# Fitting a helical minibinder to FAM96A

A tryptophan sits midway along a helix of the target, the MIP18 family protein FAM96A from Anthoathecata. Its broad ring has a phenylalanine and several acidic side chains for neighbours, and the target's N-terminal loop runs alongside. A 93-residue minibinder meets this surface with its first two helices.

Target sequence: MSKIINPDCFDLVWEVYDIIRTIKDPERVETLEELHIVSKDLVQVNHYFDQSISIKVQFVPTVPHCSLASLIGLCIYVKLQENLLCNFKLDINIKENTHYKADAINKQMNDKERVAAALENPDVMKIVKQCI

Starting binder: GLEKFIQKTYNKLREVAKKNEDNEELNRLYARSRRLLNKKEITKEILKEVVKSMKKLIKVLKKKAKESEKEEKKVIKKIIKGLKELIKILEKQ

Folding the sequences together gives this model.
């Protein structure tokens, strides 16, 4: 079917949040929503003049020293790529002042070569697939 | 046809959801239902998820109608009627 209703930015914020809220934490039984790692207010969507879509997702690790923060980011990336029907640019960041290495991890999560390498790692992707 | 009936029902639902942007459950369930209906291939599994999402939307809309003023309540009731009819059609697929 072609698109029944074309989503605007407001619609896309809720779509993005609905997709990511049910991702399971890699170390816990709970979802990202249940652990307050993600919230609707941490999702931003913009349409630009050229009709391109930009999606920004921030998240808050459960502890400032979470060793799996980049894996959470990868889960968000993969699930959005698999479930959104539009073309979009995606920025995923740890919220400022919620992790001691946020700046370094944010650079890694937005480095396309590092993300591509992680996606080619079968051990990493096995965990990702269990979480999304 | 069926596509236009879906569009008519969901256009009304979109307006209600936008007017009630603080109602997280309504907006999230609307977005989910729309995304499922927009999938390129609708398998039997996806069709079951569509029907399930419509049933959840009806429950949330009934709660919203109880707290809504007369004019909005009438619009919500029309949406519920449309969703119930769509469920009947889709369950025959």
């Amino acid at each position: 079917m072609s698109k029944i209703i074309n989503p605007d930015c407001f619609d896309l914020v809720w779509e993005v949040y609905d997709i990511i809220r049910t991702i399971k934490d890699p170390e816990r039984v709970e979802t990202l929503e249940e652990l307050h790692i993600v919230s609707k207010d941490l999702v931003q969507v913009n349409h630009y003049f050229d009709q391109s879509i930009s999606i920004k997702v921030q998240f808050v690790p459960t502890v400032p020293h979470c060793s799996l923060a980049s894996l959470i980011g990868l889960c968000i990336y993969v699930k959005l790529q698999e479930n959104l029907l539009c073309n979009f640019k995606l920025d995923i960041n740890i919220k400022e002042n919620t992790h001691y290495k946020a700046d370094a991890i944010n650079k890694q999560m937005n480095d396309k070569e590092r993300v591509a390498a992680a996606l080619e790692n079968p051990d990493v992707m096995k965990i990702v697939k269990q979480c999304i | 046809g069926l596509e236009k009936f879906i569009q008519k029902t969901y256009n009304k639902l979109r307006e209600v959801a936008k007017k009630n942007e603080d109602n997280e459950e309504l907006n999230r369930l609307y977005a989910r239902s729309r995304r499922l209906l927009n999938k390129k291939e609708i398998t039997k599994e996806i069709l079951k998820e569509v029907v399930k999402s419509m049933k959840k939307l009806i429950k949330v809309l009934k709660k919203k109608a109880k707290e809504s003023e007369k004019e909005e309540k009438k619009v919500i009731k029309k949406i519920i009627k449309g969703l119930k009819e769509l469920i009947k059609i889709l369950e025959k697929q």

All structures here are modelled, and every statement about binding is a prediction drawn from them rather than a measurement. Each trial mutates the working design, meaning the best binder so far, and is judged against it.

## The target's acidic patch and aromatic pair

Trial 1 mutates binder Arg14 to Ser. The arginine, on helix 1, forms a salt bridge with target Asp11 and a hydrogen bond to the backbone of target Asn6. The mutation is predicted to destabilize the complex greatly and is discarded. The variant has no reliable placement on the target, but a short, neutral serine probably cannot replace a positive charge reaching toward Asp11.

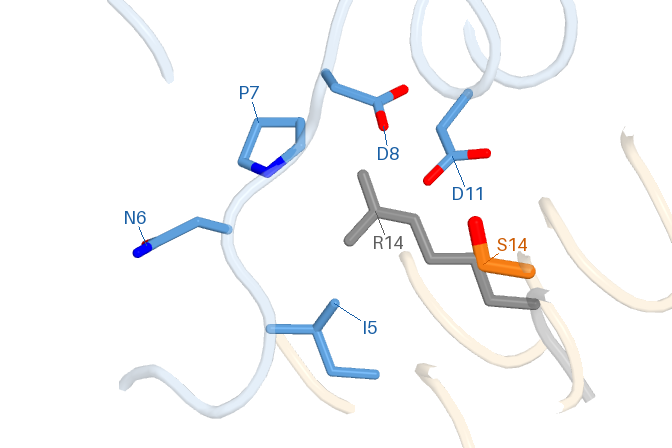
Binder Arg14 to Ser near target Asn6, Asp8 and Asp11, with the old side chain gray, the new one orange and target residues blue. Here and below, any dashes link polar atoms that lie close in one sampled model; the text follows the consensus of the predictions, so the two can differ.

Trial 2 changes binder Asn27 to Phe on helix 2, where the asparagine rests against the target's tryptophan, Trp14. A large destabilization is predicted, so Asn27 stays. The binding geometry becomes uncertain. Pairing aromatic rings can be favorable, but a rigid phenyl group may not fit this spot.

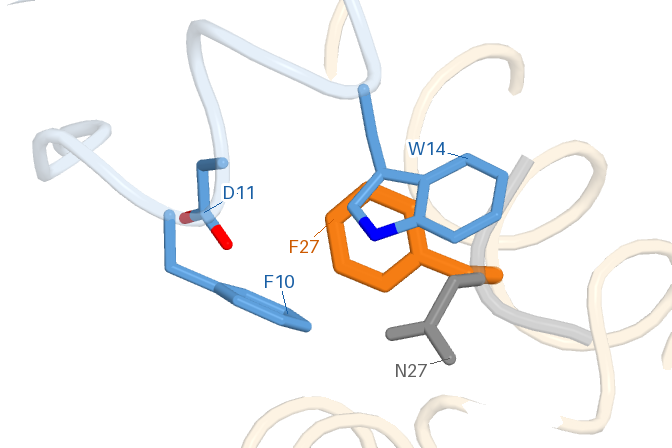
Binder Asn27 to Phe, with target Phe10, Asp11 and Trp14.

In trial 3, binder Arg14 to Leu again replaces the side chain that links to target Asp11 and Asn6. This is predicted to destabilize the complex severely, leaving no dependable pose, and is dropped. Leucine is larger than serine, yet its hydrocarbon presumably offers little to a carboxylate or a polar backbone.

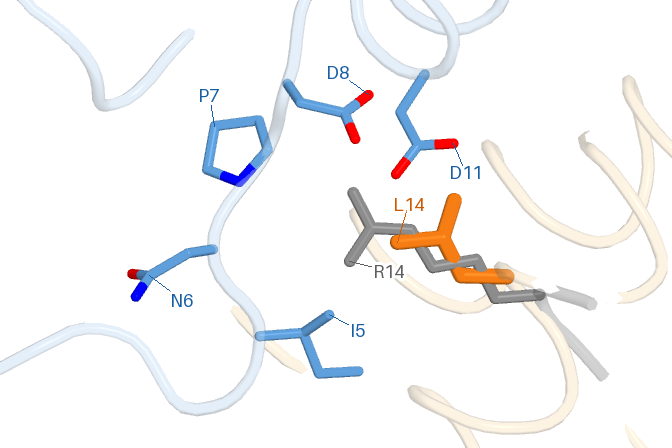
Binder Arg14 to Leu, with target Asn6, Asp8 and Asp11.

Trial 4 tries binder Arg14 to Thr, opposite the same target residues. The complex is predicted to be far less stable, with its arrangement unresolved, and the arginine remains. Serine, leucine and threonine all give up both reach and charge, which suggests that this position needs one or both.

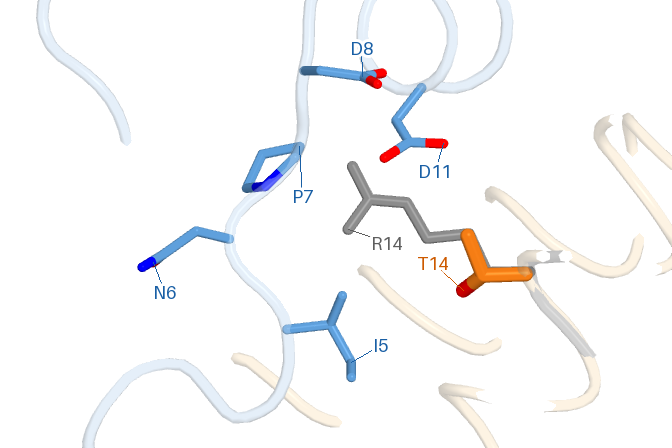
Binder Arg14 to Thr, laid onto the earlier design's pose near target Asn6, Asp8 and Asp11.

## Around the rim of the site

Trial 5 mutates binder Tyr30 to Val. The tyrosine only grazes target Ile5 and Asp11. Predicted stability is essentially unchanged, and the working design keeps Tyr30. Valine makes no lasting contact, while binder Arg28 shifts some packing from target Asp18 to Tyr17. The tyrosine seems to contribute little in this design.

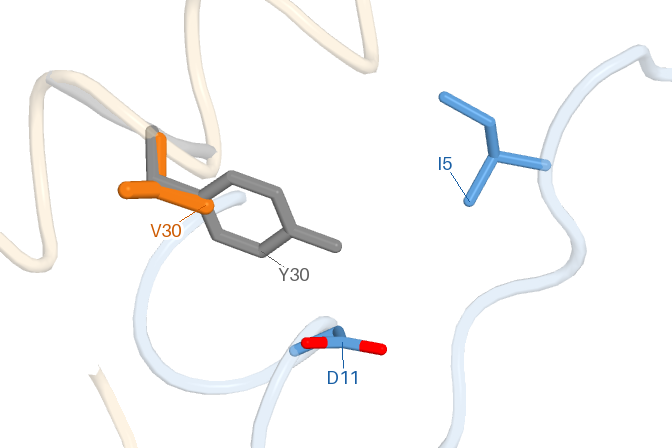
Binder Tyr30 to Val, with target Ile5 and Asp11.

Trial 6 changes binder Glu21 to Trp, in the loop between the two helices, where the glutamate lies against target Phe10. The mutation is predicted to destabilize the complex and is set aside. No trustworthy pose shows why, though the bulky indole may be hard to accommodate at this turn.

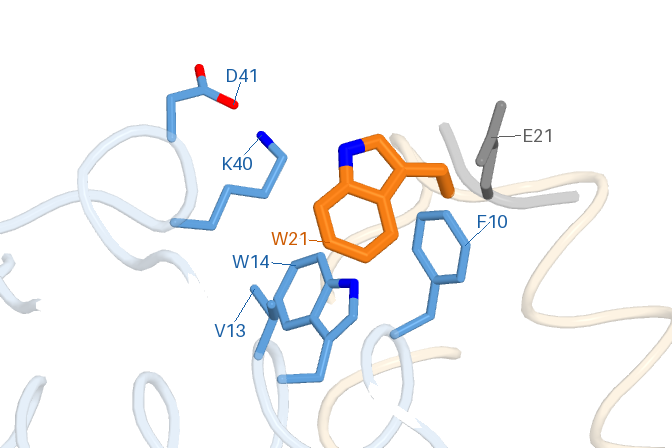
Binder Glu21 to Trp, with target Phe10, Val13 and Trp14.

In trial 7, binder Glu3 to Tyr alters the start of helix 1, which touches target Ile4. The complex is predicted to be about as stable as before, so Glu3 is retained. Tyrosine packs against target Ser2 and Ile4 and hydrogen-bonds to the backbone of target Lys3. Added contacts may be worth little on a chain end that could be mobile.

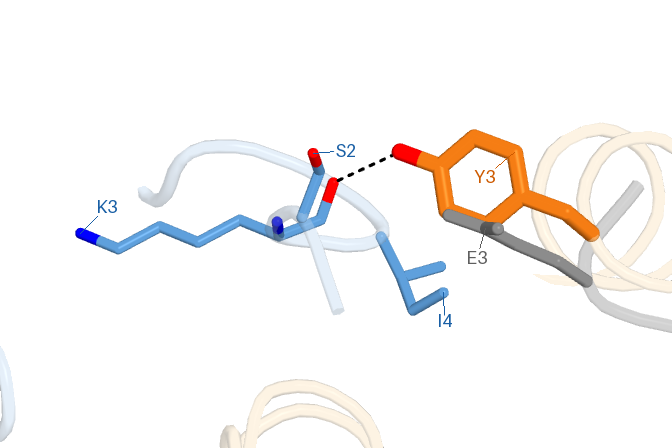
Binder Glu3 to Tyr, with target Ser2, Lys3 and Ile4.

## The target's helix and N-terminal loop

Trial 8 mutates binder Arg28 to Gln. The arginine lies across target Trp14, Asp18 and Arg21, forming a salt bridge with Asp18 but bringing its charge near that of Arg21. The prediction is a large destabilization, and the mutation is rejected. The variant cannot be placed with confidence. Glutamine may surrender the salt bridge without supplying enough nonpolar packing in return.

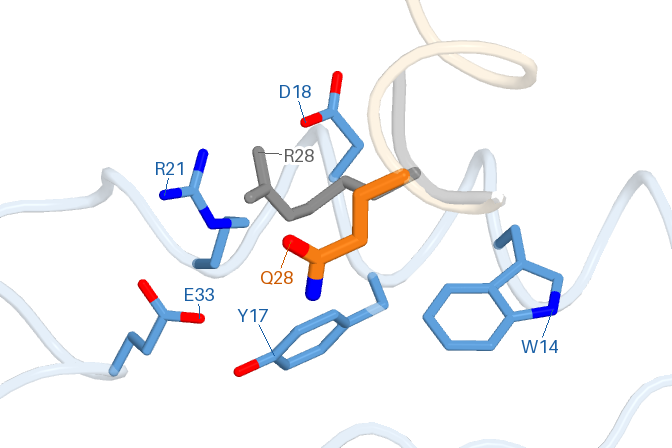
Binder Arg28 to Gln, laid onto the earlier design's pose near target Trp14, Tyr17, Asp18 and Arg21.

Trial 9 changes binder Asn38 to Leu at the end of helix 2. The asparagine touches target Lys3 and hydrogen-bonds to the backbone of target Ile4 and Ile5. This mutation is predicted to stabilize the complex and enters the working design. Leucine only brushes target Met1, Ile5 and Leu85, but binder Tyr30 now packs against target Asp11 and hydrogen-bonds to it. Leucine's own contacts hardly explain the gain, which may come from a small resettling of the interface.

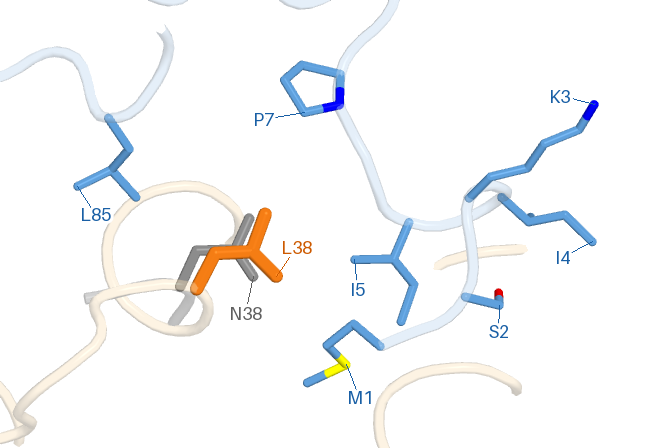
Binder Asn38 to Leu, with target Met1, Lys3, Ile4, Ile5 and Leu85.

Trial 10 makes the mutation Arg14 to Lys in the binder, replacing the original partner of target Asp11 and the Asn6 backbone. A more stable complex is predicted, and Lys14 is carried forward. Lysine forms salt bridges with target Asp8 and Asp11, while binder Ala17 comes to rest on target Phe10. Together with the neutral replacements, this suggests that the position needs a positive charge on a long, flexible arm.

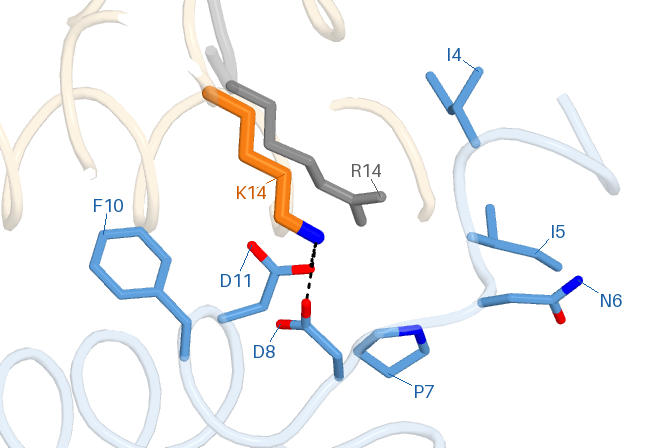
Binder Arg14 to Lys, with target Asn6, Asp8, Phe10 and Asp11.

One helical turn along, trial 11 mutates binder Lys18 to Tyr. This lysine pairs with the charge of target Asp8 and leans on target Phe10. The change is predicted to destabilize the complex sharply, so Lys18 stays. No clear binding pose emerges. Tyrosine could in principle pack against Phe10, so the missing charge is a plausible cause.

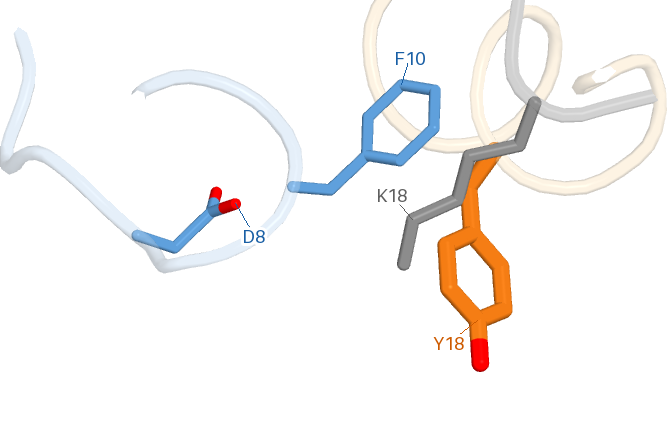
Binder Lys18 to Tyr, with target Asp8 and Phe10.

Trial 12 changes binder Arg28 to Leu. In the current working design, the arginine touches target Trp14, Tyr17 and the like-charged Arg21, and no longer has its salt bridge to target Asp18. Leucine is predicted to stabilize the complex and is adopted. It packs against target Trp14, Tyr17, Asp18 and Arg21 without the repulsion. Glutamine also removed the charge, so nonpolar packing probably makes the difference, although glutamine was tried in an earlier design that still had the salt bridge.

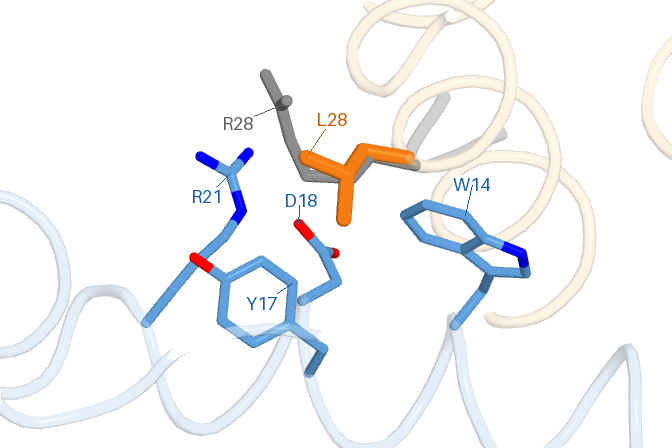
Binder Arg28 to Leu, with target Trp14, Tyr17, Asp18 and Arg21.

## The middle of the binder's helical face

Trial 13 combines binder Gln7 to Arg, Ala17 to Gly and Arg34 to Tyr. Gln7 skims target Lys3 and Ile4, and Ala17 touches target Phe10. Arg34 forms salt bridges with target Asp11 and Glu15 and a hydrogen bond to the target's Ile4 backbone. Together the mutations are predicted to destabilize the complex greatly, and none is kept. The pose is uncertain. Lost salt bridges or a helix loosened by glycine could contribute, but the effects cannot be separated.

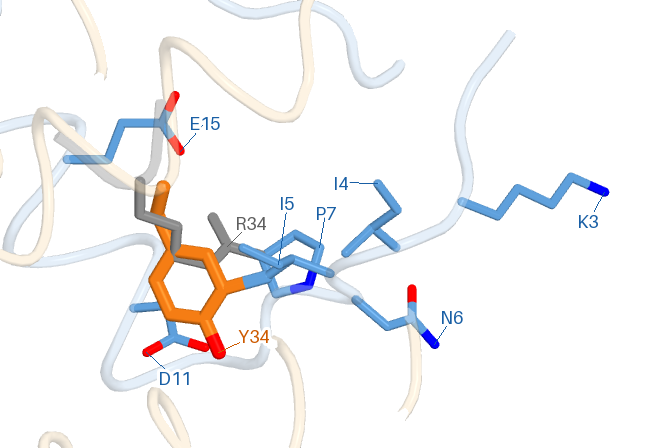
Binder Arg34 to Tyr, with target Ile4, Asp11 and Glu15.

Trial 14 mutates binder Arg34 to Ile alone, at the position linked to target Ile4, Asp11 and Glu15. Predicted stability falls steeply, and the arginine is retained. Isoleucine packs against target Ile5, as binder Leu37 now does, while binder Leu38 moves from target Ile4 to Pro7 and binder Arg32 leaves target Asp18. The new nonpolar contacts apparently cannot repay the lost salt bridges and backbone hydrogen bond.

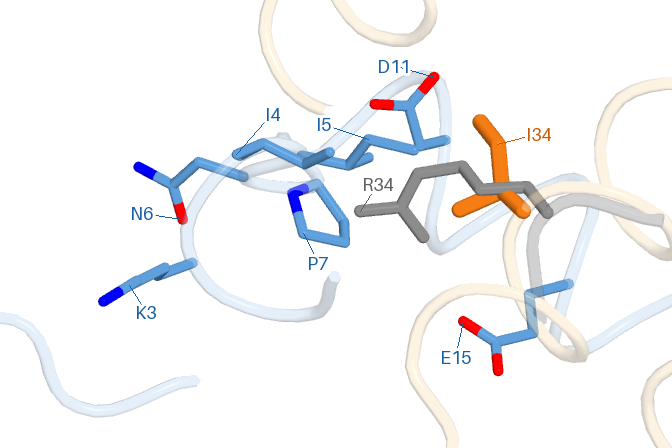
Binder Arg34 to Ile, with target Ile4, Ile5, Asp11 and Glu15.

Trial 15 brings together binder Asn27 to Ile, Ala31 to Val and Ser53 to Thr. Asn27 and Ala31 both touch target Trp14, whereas Ser53, on helix 3, has no persistent target contact. The set is predicted to stabilize the complex, and all three join the working design.

Ile27 spans target Phe10 and Trp14, Val31 meets target Trp14, Glu15 and Asp18, and Thr53 stays out of the interface. Target Asp11 gains packing from binder Lys14 but loses its salt bridge with binder Arg34, and binder Glu24 is no longer close to the like-charged target Glu33. A snugger fit around the tryptophan is a likely explanation, though no single mutation can be credited.

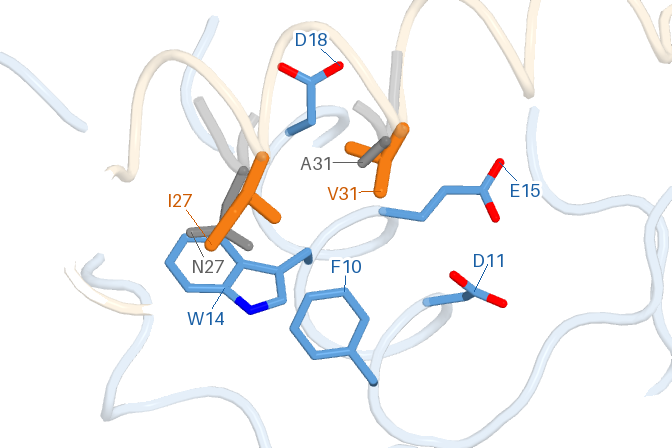
Binder Ala31 to Val and Asn27 to Ile, with target Phe10, Trp14, Glu15 and Asp18.

Trial 16 changes binder Val31 to Ile, adding one carbon to the side chain that meets target Trp14, Glu15 and Asp18. The prediction is a less stable complex, so valine remains. Isoleucine touches target Asp11, Trp14 and Glu15, but binder Arg35 loses its packing against target Glu15 and Ile19, and binder Glu24 again approaches target Glu33. The extra bulk may nudge helix 2 out of position.

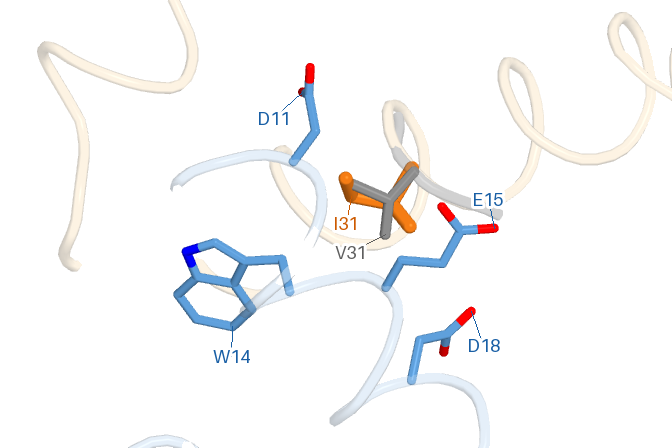
Binder Val31 to Ile, with target Asp11, Trp14, Glu15 and Asp18.

Trial 17 combines binder Gln7 to Tyr, Ala17 to Gln and Arg32 to Leu. The old residues touch target Ile4, Phe10 and Asp18, respectively, and Arg32 also lies near the positive charge of target Arg21. This combination is predicted to destabilize the complex severely and is discarded. Without a credible pose, the cause remains open. Crowding at target Phe10 and loss of positive charge near target Asp18 are both possibilities.

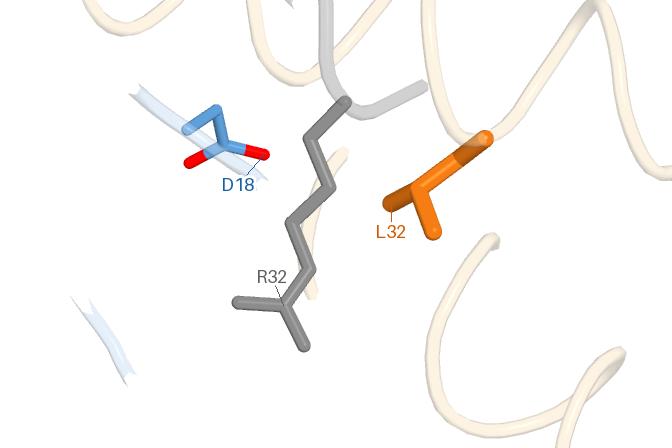
Binder Arg32 to Leu, laid onto the earlier design's pose near target Asp18.

## The interface as a whole

The best design overall is the one from trial 15. It carries Arg14 to Lys, Asn27 to Ile, Arg28 to Leu, Ala31 to Val, Asn38 to Leu and Ser53 to Thr. Its interface is modelled with confidence, and its complex is predicted to be far more stable than the starting one.

Final binder: GLEKFIQKTYNKLKEVAKKNEDNEELILLYVRSRRLLLKKEITKEILKEVVKTMKKLIKVLKKKAKESEKEEKKVIKKIIKGLKELIKILEKQ

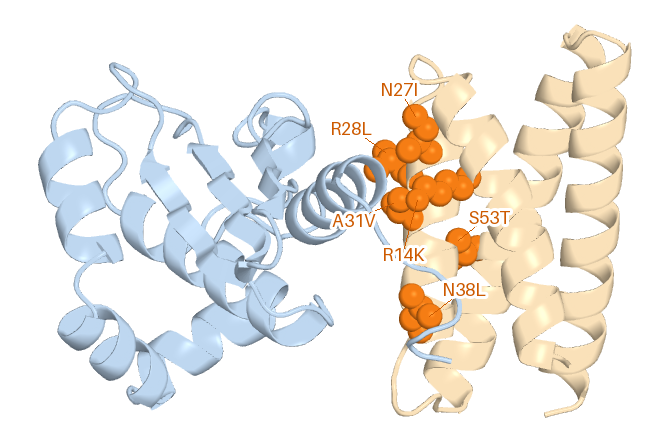
The whole final complex, with the target pale blue, the binder pale orange and side chains that differ from the start as orange spheres.

The predictions favor a nonpolar centre fitted to target Phe10 and Trp14, built from binder Ile27, Leu28 and Val31, with Ala17 alongside. Size and shape appear to matter, since phenylalanine at binder position 27 and isoleucine at 31 both lower predicted stability, as does polar glutamine at 28.

Around this centre, they favor long, positive side chains facing the target's acids. Binder Lys14 pairs with target Asp8 and Asp11, binder Lys18 with target Asp8, and binder Arg34 with target Glu15. Every neutral replacement tried at these positions is predicted to destabilize the complex greatly. Binder Arg35 pairs similarly with target Asp18, though no trial tests it.

At the rim, the predictions prefer leucine to asparagine at binder position 38, perhaps for indirect reasons, and tolerate the mutations tried at 3 and 30 in the starting design. They argue against adding bulky aromatic rings at binder positions 18, 21 and 27, and against trading the charges at 14, 18 and 34 for nonpolar surface.